Substitutions in a minibinder against a Legionella response regulator

The surface this binder covers is a helix and the adjoining loop of a Legionella response regulator. Hydrophobic side chains run along that helix, among an arginine, a lysine and, near its end, a histidine. The minibinder, 63 residues long, lays its first and third helices against it. All structures and outcomes here are computational predictions, not experimental measurements.

Target sequence: MLNPIRILIVEDTRIAQLVVKAYMTHLGCIVDIAEDGKSAIENTTQTRYDLILMDIGLGDGPNGFEVTQYIKTHNALNKDTPIIALTSHGDSDIRQKAADAGMILFLRKPFTTAYAQQVMDYLKSHSLAK

Starting binder sequence: SDELRGIVASMMDIVRDFYSDNGLDLDDIAEQFEQLVEAADEGDEDEVIDIMERIIERMEENL

Substitutions are always in the binder. Each variant is compared with the parent sequence, meaning the best design up to that point.

What does p.Glu53Lys/p.Leu63Ala do? Glu53, in helix 3, forms a salt bridge with target Arg14 and touches target Leu18, while the terminal Leu63 rests on target Thr25.

Result: The variant is disfavored by the calculation. Lys53 keeps the Leu18 contact but loses Arg14, and Ala63 has no steady partner. Binder Ile14 also leaves target His26, and binder Met59 leaves Thr25. Placing a positive charge near an arginine is a likely cost, though the shortened residue 63 may contribute.

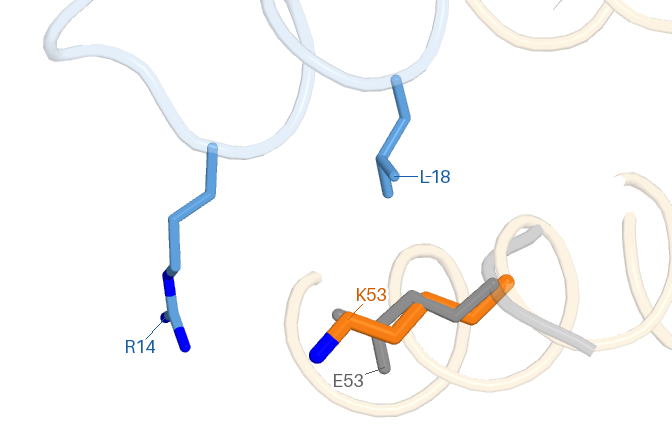
The p.Glu53Lys site near target Arg14 and Leu18, with the old side chain gray, the new one orange and target residues blue. The close-ups each come from a single predicted structure, whose polar contacts are dashed; a bond that most other predictions lack is treated as absent in the text.

How does p.Ile14Val compare? Ile14, in helix 1, lies against target Ala22, Tyr23 and His26.

Result: Predicted binding is essentially unchanged, and the parent sequence stays. Valine gives up Ala22 but still meets Tyr23 and His26, so a slightly smaller branched hydrophobic residue seems adequate here.

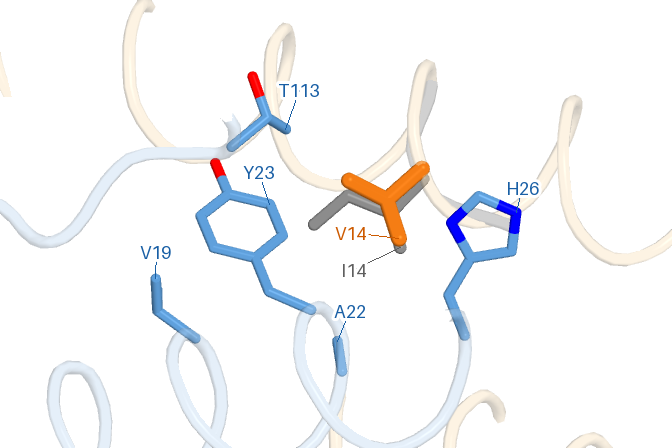
The p.Ile14Val site with target Val19, Ala22, Tyr23 and His26.

What follows from p.Glu53Phe, which puts an aromatic ring in place of the carboxylate paired with target Arg14?

Result: This substitution is predicted to diminish binding sharply. Phe53 touches target Leu18, Lys21 and Ile33, but no longer Arg14. The added packing apparently cannot make up for the salt bridge.

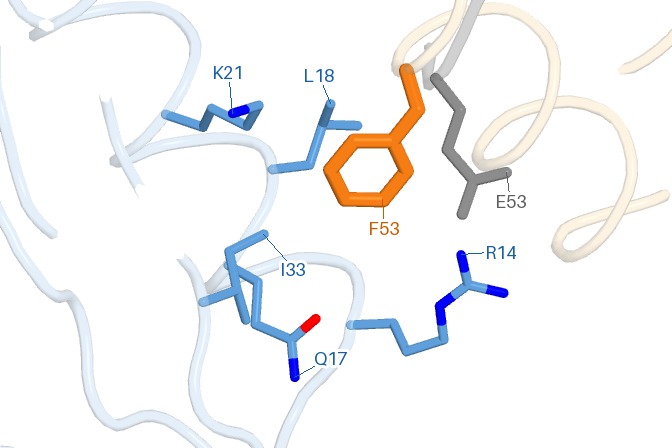
The p.Glu53Phe site with target Arg14, Leu18, Lys21 and Ile33.

How does p.Ile14Val/p.Phe18Leu/p.Met59Gln fare? All three original residues touch target His26. Ile14 also meets target Ala22 and Tyr23, and Met59 meets target Thr25.

Result: It comes out far behind in the prediction, with no reliable placement on the target. Since Val14 alone is tolerated, suspicion falls on losing the ring at 18, making 59 polar, or the combined thinning of the hydrophobic cover around His26.

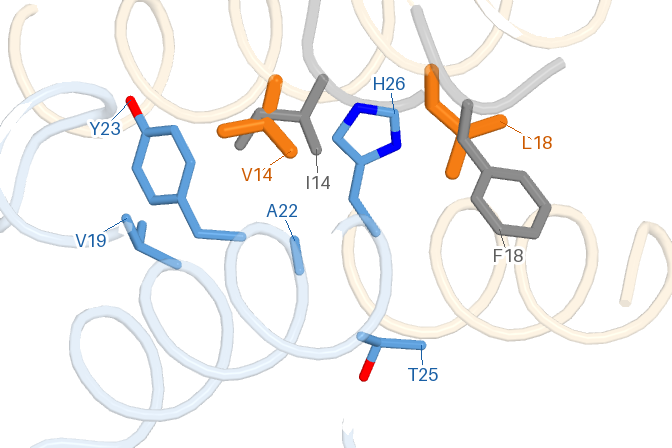
The p.Ile14Val/p.Phe18Leu sites with target Ala22, Tyr23, Thr25 and His26.

What is the effect of p.Ile49Leu/p.Ile56Val/p.Leu63Val? Ile49 contacts target Arg14 and Ile15, Ile56 spans target Leu18, Lys21 and Ala22, and Leu63 touches target Thr25.

Result: The variant underperforms badly in silico. Leu49 keeps the same partners, but Val56 reaches only Lys21 and Val63 just grazes Thr25. Binder Met11 gains Leu18 and binder Met59 gains Ala22, evidently without compensating. Lost reach at the central position 56 is a plausible cause, although it is not tested alone.

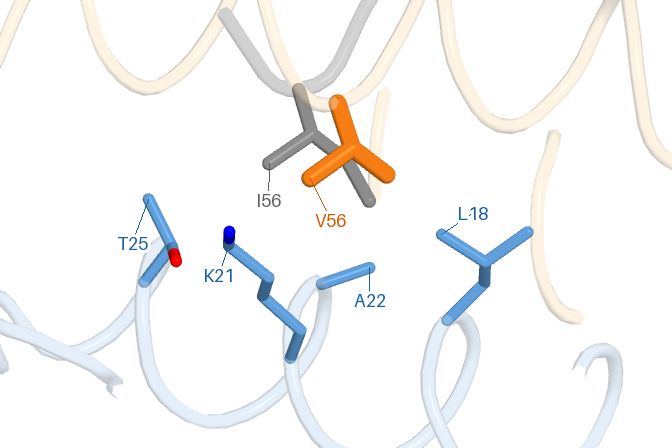
The p.Ile56Val site with target Leu18, Lys21, Ala22 and Thr25.

What happens with p.Glu60Met? Glu60, near the end of helix 3, forms a salt bridge with target Lys21.

Result: The calculation strongly disfavors it. Met60 only brushes Lys21 and target Thr25. An uncharged side chain cannot pair with the lysine, which probably explains the loss.

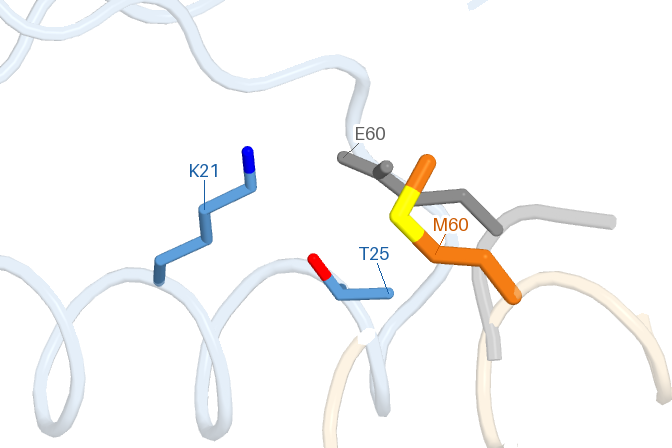
The p.Glu60Met site with target Lys21 and Thr25.

What does p.Asn22Arg change? Binder Asn22, in helix 1, makes no consistent contact with the target.

Result: The substitution is predicted to boost binding, and it enters the parent sequence. Arg22 hydrogen-bonds to the backbone of target His26. Its greater length likely lets it reach a carbonyl at the end of the target helix, where such groups often lack partners.

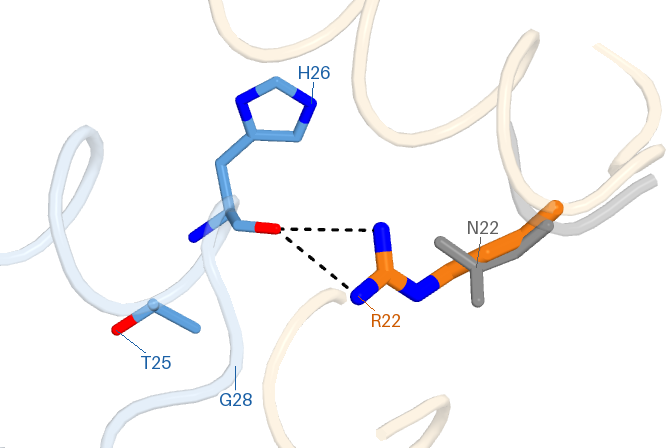
The p.Asn22Arg site with target Thr25, His26 and Gly28.

How does p.Met11Phe/p.Asp17Gly perform? In helix 1, Met11 sits against target Ala22, and Asp17 has only marginal contact with target His26.

Result: The variant outperforms the parent sequence in silico, and both substitutions are carried forward. Phe11 keeps the Ala22 contact, while the backbones of Gly17 and binder Phe18 now hydrogen-bond to His26. Removing the aspartate side chain may let the histidine approach, and the ring may fill the space beside the small alanine better. Their shares cannot be separated.

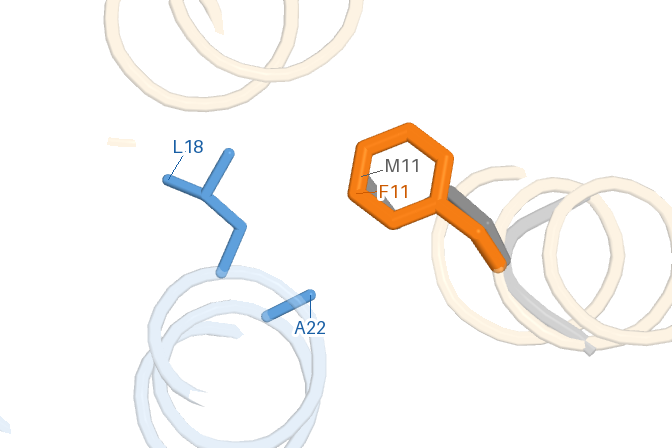
The p.Met11Phe site with target Leu18 and Ala22.

What about p.Ile14Arg/p.Glu53Gly/p.Leu63Trp? Ile14 lies against target Ala22, Tyr23 and His26, Glu53 pairs with target Arg14 and touches target Leu18, and Leu63 meets target Thr25.

Result: The variant falls far behind in the prediction, and no dependable complex emerges. A charge in a hydrophobic patch, a missing salt bridge and a glycine within helix 3 could each be responsible, and the effect of the tryptophan is unknown.

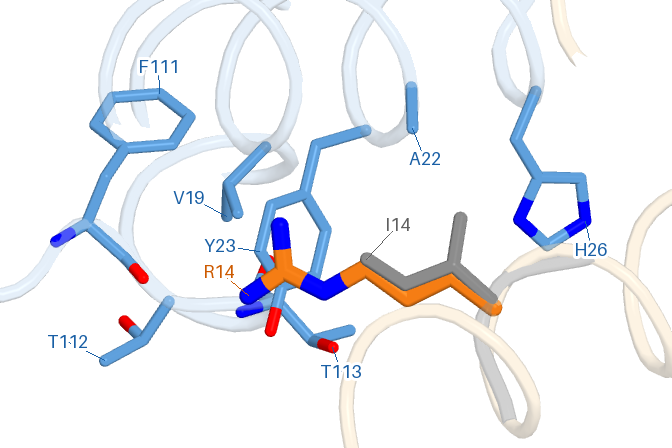
The p.Ile14Arg site, laid onto the parent sequence's pose, with target Val19, Ala22, Tyr23 and His26.

What comes of p.Ser10Thr/p.Gln32Glu/p.Ile55Ala? These residues lie in helices 1, 2 and 3, respectively, and none touches the target steadily.

Result: The calculation favors this variant, which becomes the parent sequence. Thr10 makes glancing contact with target Tyr23, while Glu32 and Ala55 still have no steady target partner. The contacts do not explain the gain.

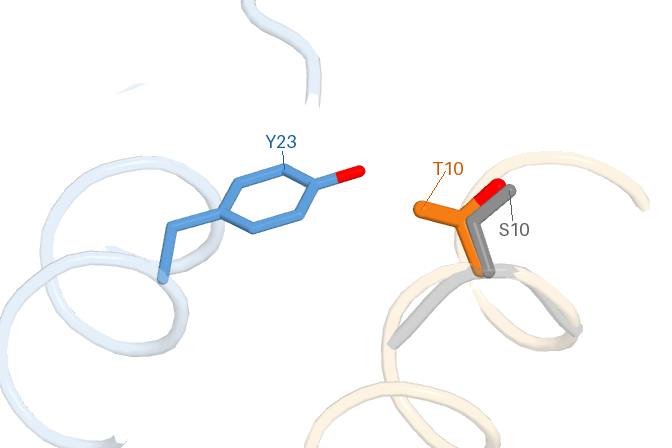
The p.Ser10Thr site with target Tyr23.

Where does p.Glu47Leu/p.Asp50Ser/p.Leu63Asn land? Glu47 and Asp50, in helix 3, have no regular target contact, and Leu63 now rests on target Thr25 and Gly28.

Result: It comes out level in the prediction and is not adopted. Leu47 and Ser50 remain unengaged, while Asn63 hydrogen-bonds to the backbone of Thr25. That bond may offset the lost leucine packing.

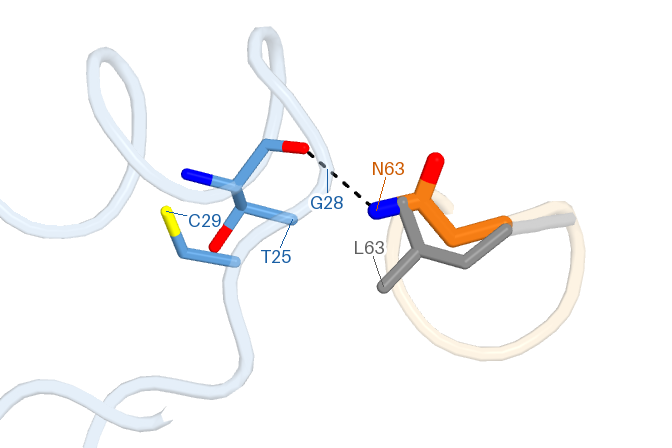
The p.Leu63Asn site with target Thr25, Gly28 and Cys29.

What does p.Phe18Tyr/p.Glu53His/p.Glu60Ala bring? Phe18 lies against target His26 and bonds to it through the backbone. Glu53 and Glu60 pair with target Arg14 and Lys21.

Result: The variant is predicted to diminish binding greatly. Tyr18 preserves the His26 interactions, but His53 only skims Arg14 and target Leu18, and Ala60 only skims target Thr25. Losing both salt bridges is the likely reason, in line with the single substitutions at 53 and 60.

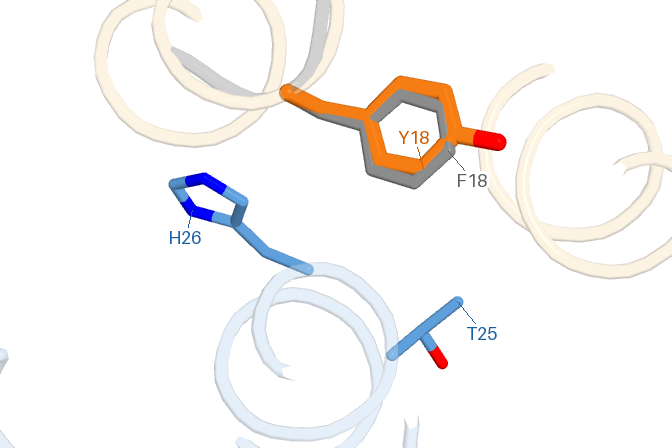
The p.Phe18Tyr site with target Thr25 and His26.

How does p.Glu31Thr/p.Leu63Asn turn out? Glu31, in helix 2, has no steady target partner, and Leu63 touches target Thr25 and Gly28.

Result: The calculation shows no clear preference, so the parent sequence stands. Thr31 stays out of the interface, and Asn63 again bonds to the Thr25 backbone. The terminus seems to accept either packing or a hydrogen bond.

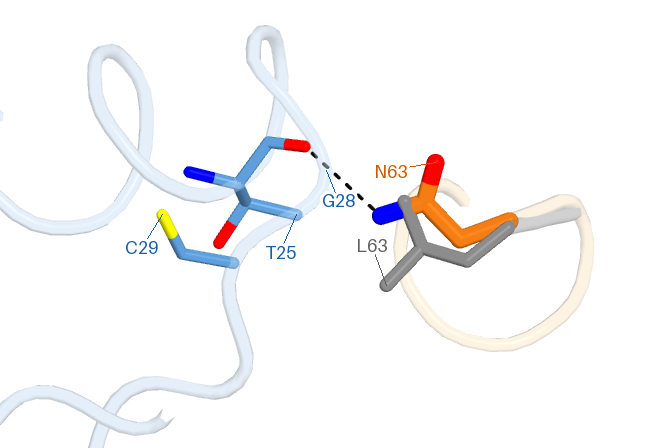
The p.Leu63Asn site beside target Thr25, Gly28 and Cys29.

What is the effect of p.Glu34Arg, a charge reversal at a helix 2 position with no lasting target contact?

Result: The variant performs about as well as the parent sequence in silico and is not kept. Arg34 also finds no target partner, so its charge is probably too distant to matter.

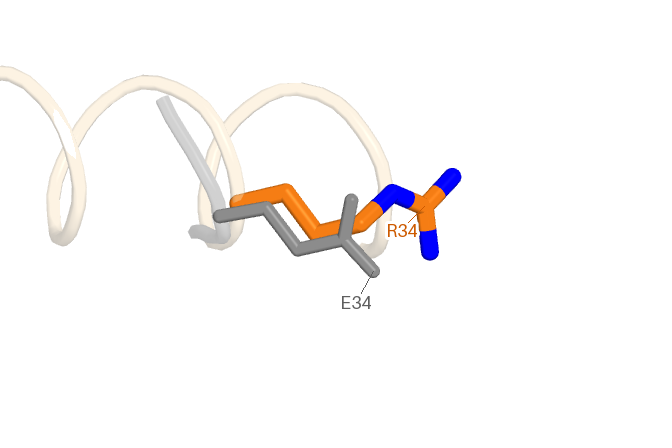
The p.Glu34Arg site, with no target residue close enough to draw.

How does p.Ile14Phe/p.Val48Ile compare? Ile14 now contacts target Ala22 and Tyr23, and Val48, in helix 3, lightly touches target Ile15.

Result: The variant comes out behind in the prediction. Phe14 adds target His26 and Thr113, and Ile48 settles against Ile15. Binder Ile7 gains target Pro110, and binder Phe11 trades Ala22 for a backbone hydrogen bond to Tyr23. However, binder Asp21 and Arg22 lose their bonds to His26. The added bulk may shift helix 1, sacrificing those bonds for new contacts.

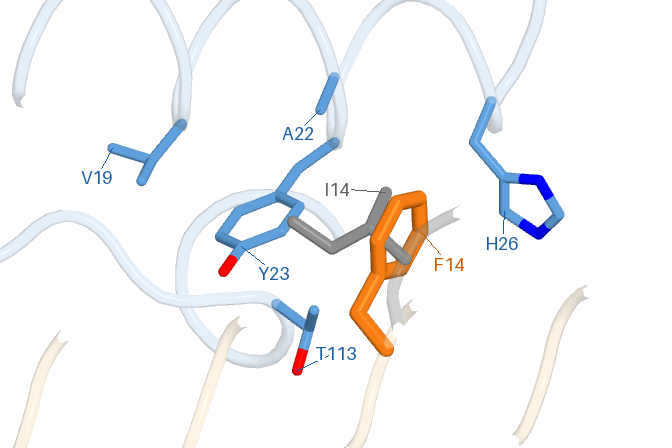
The p.Ile14Phe site with target Ala22, Tyr23, His26 and Thr113.

What happens with p.Ile14Asn/p.Phe18Thr? Ile14 meets target Ala22 and Tyr23, while Phe18 covers target His26 and bonds to it through the backbone.

Result: The calculation heavily disfavors the pair. Asn14 touches Tyr23 and His26 but not Ala22, and Thr18 keeps its His26 interactions and adds a hydrogen bond. Binder Thr10 gains packing against Tyr23, and binder Arg22 gains a bond to the target Thr25 backbone. Yet binder Ile7 loses target Ile15, and binder Asp21 and Met59 lose His26. Small polar residues probably cover this patch poorly, even when they form hydrogen bonds.

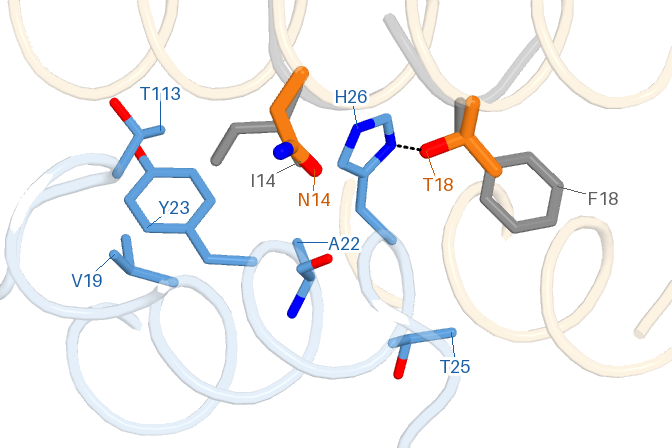
The p.Ile14Asn/p.Phe18Thr sites with target Ala22, Tyr23, Thr25 and His26.

The best design overall carries p.Ser10Thr/p.Met11Phe/p.Asp17Gly/p.Asn22Arg/p.Gln32Glu/p.Ile55Ala. It far outperforms the starting binder in silico, and its interface is predicted with confidence.

Final binder sequence: SDELRGIVATFMDIVRGFYSDRGLDLDDIAEEFEQLVEAADEGDEDEVIDIMERAIERMEENL

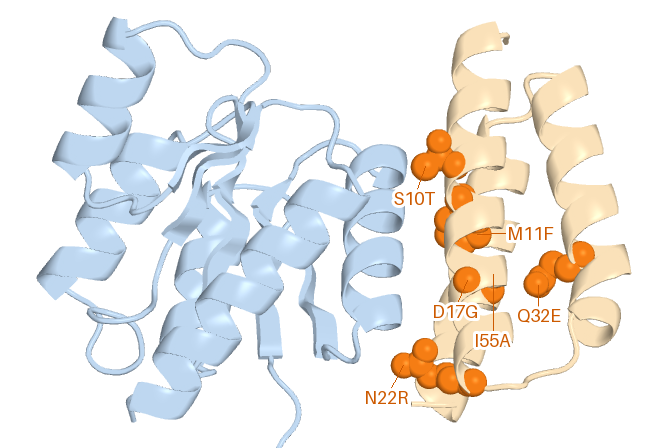
The final complex, with the target pale blue, the binder pale orange and side chains that differ from the start shown as orange spheres.

For this target, the predictions favor a hydrophobic strip backed by acidic partners for its basic residues. Binder Glu53 should face target Arg14, and binder Glu60 should face target Lys21. Binder Ile7, Phe11, Ile49, Met52 and Ile56 cover target Ile15, Leu18 and Ala22, while binder position 14 suits a modest branched residue, isoleucine or valine.

Around target His26, the predictions favor hydrophobic cover from binder Phe18 and Met59, together with hydrogen bonds from binder Asp21, Arg22 and the backbone at 17 and 18. Binder position 63 accepts leucine or asparagine, and the helix 2 positions tried offer no direct contact.

The clearest thing to avoid is replacing either salt-bridging glutamate. On the weaker evidence of combined substitutions, the predictions also argue against shortening binder Ile56, putting a bulky or polar residue at 14, and stripping the hydrophobic cover from target His26.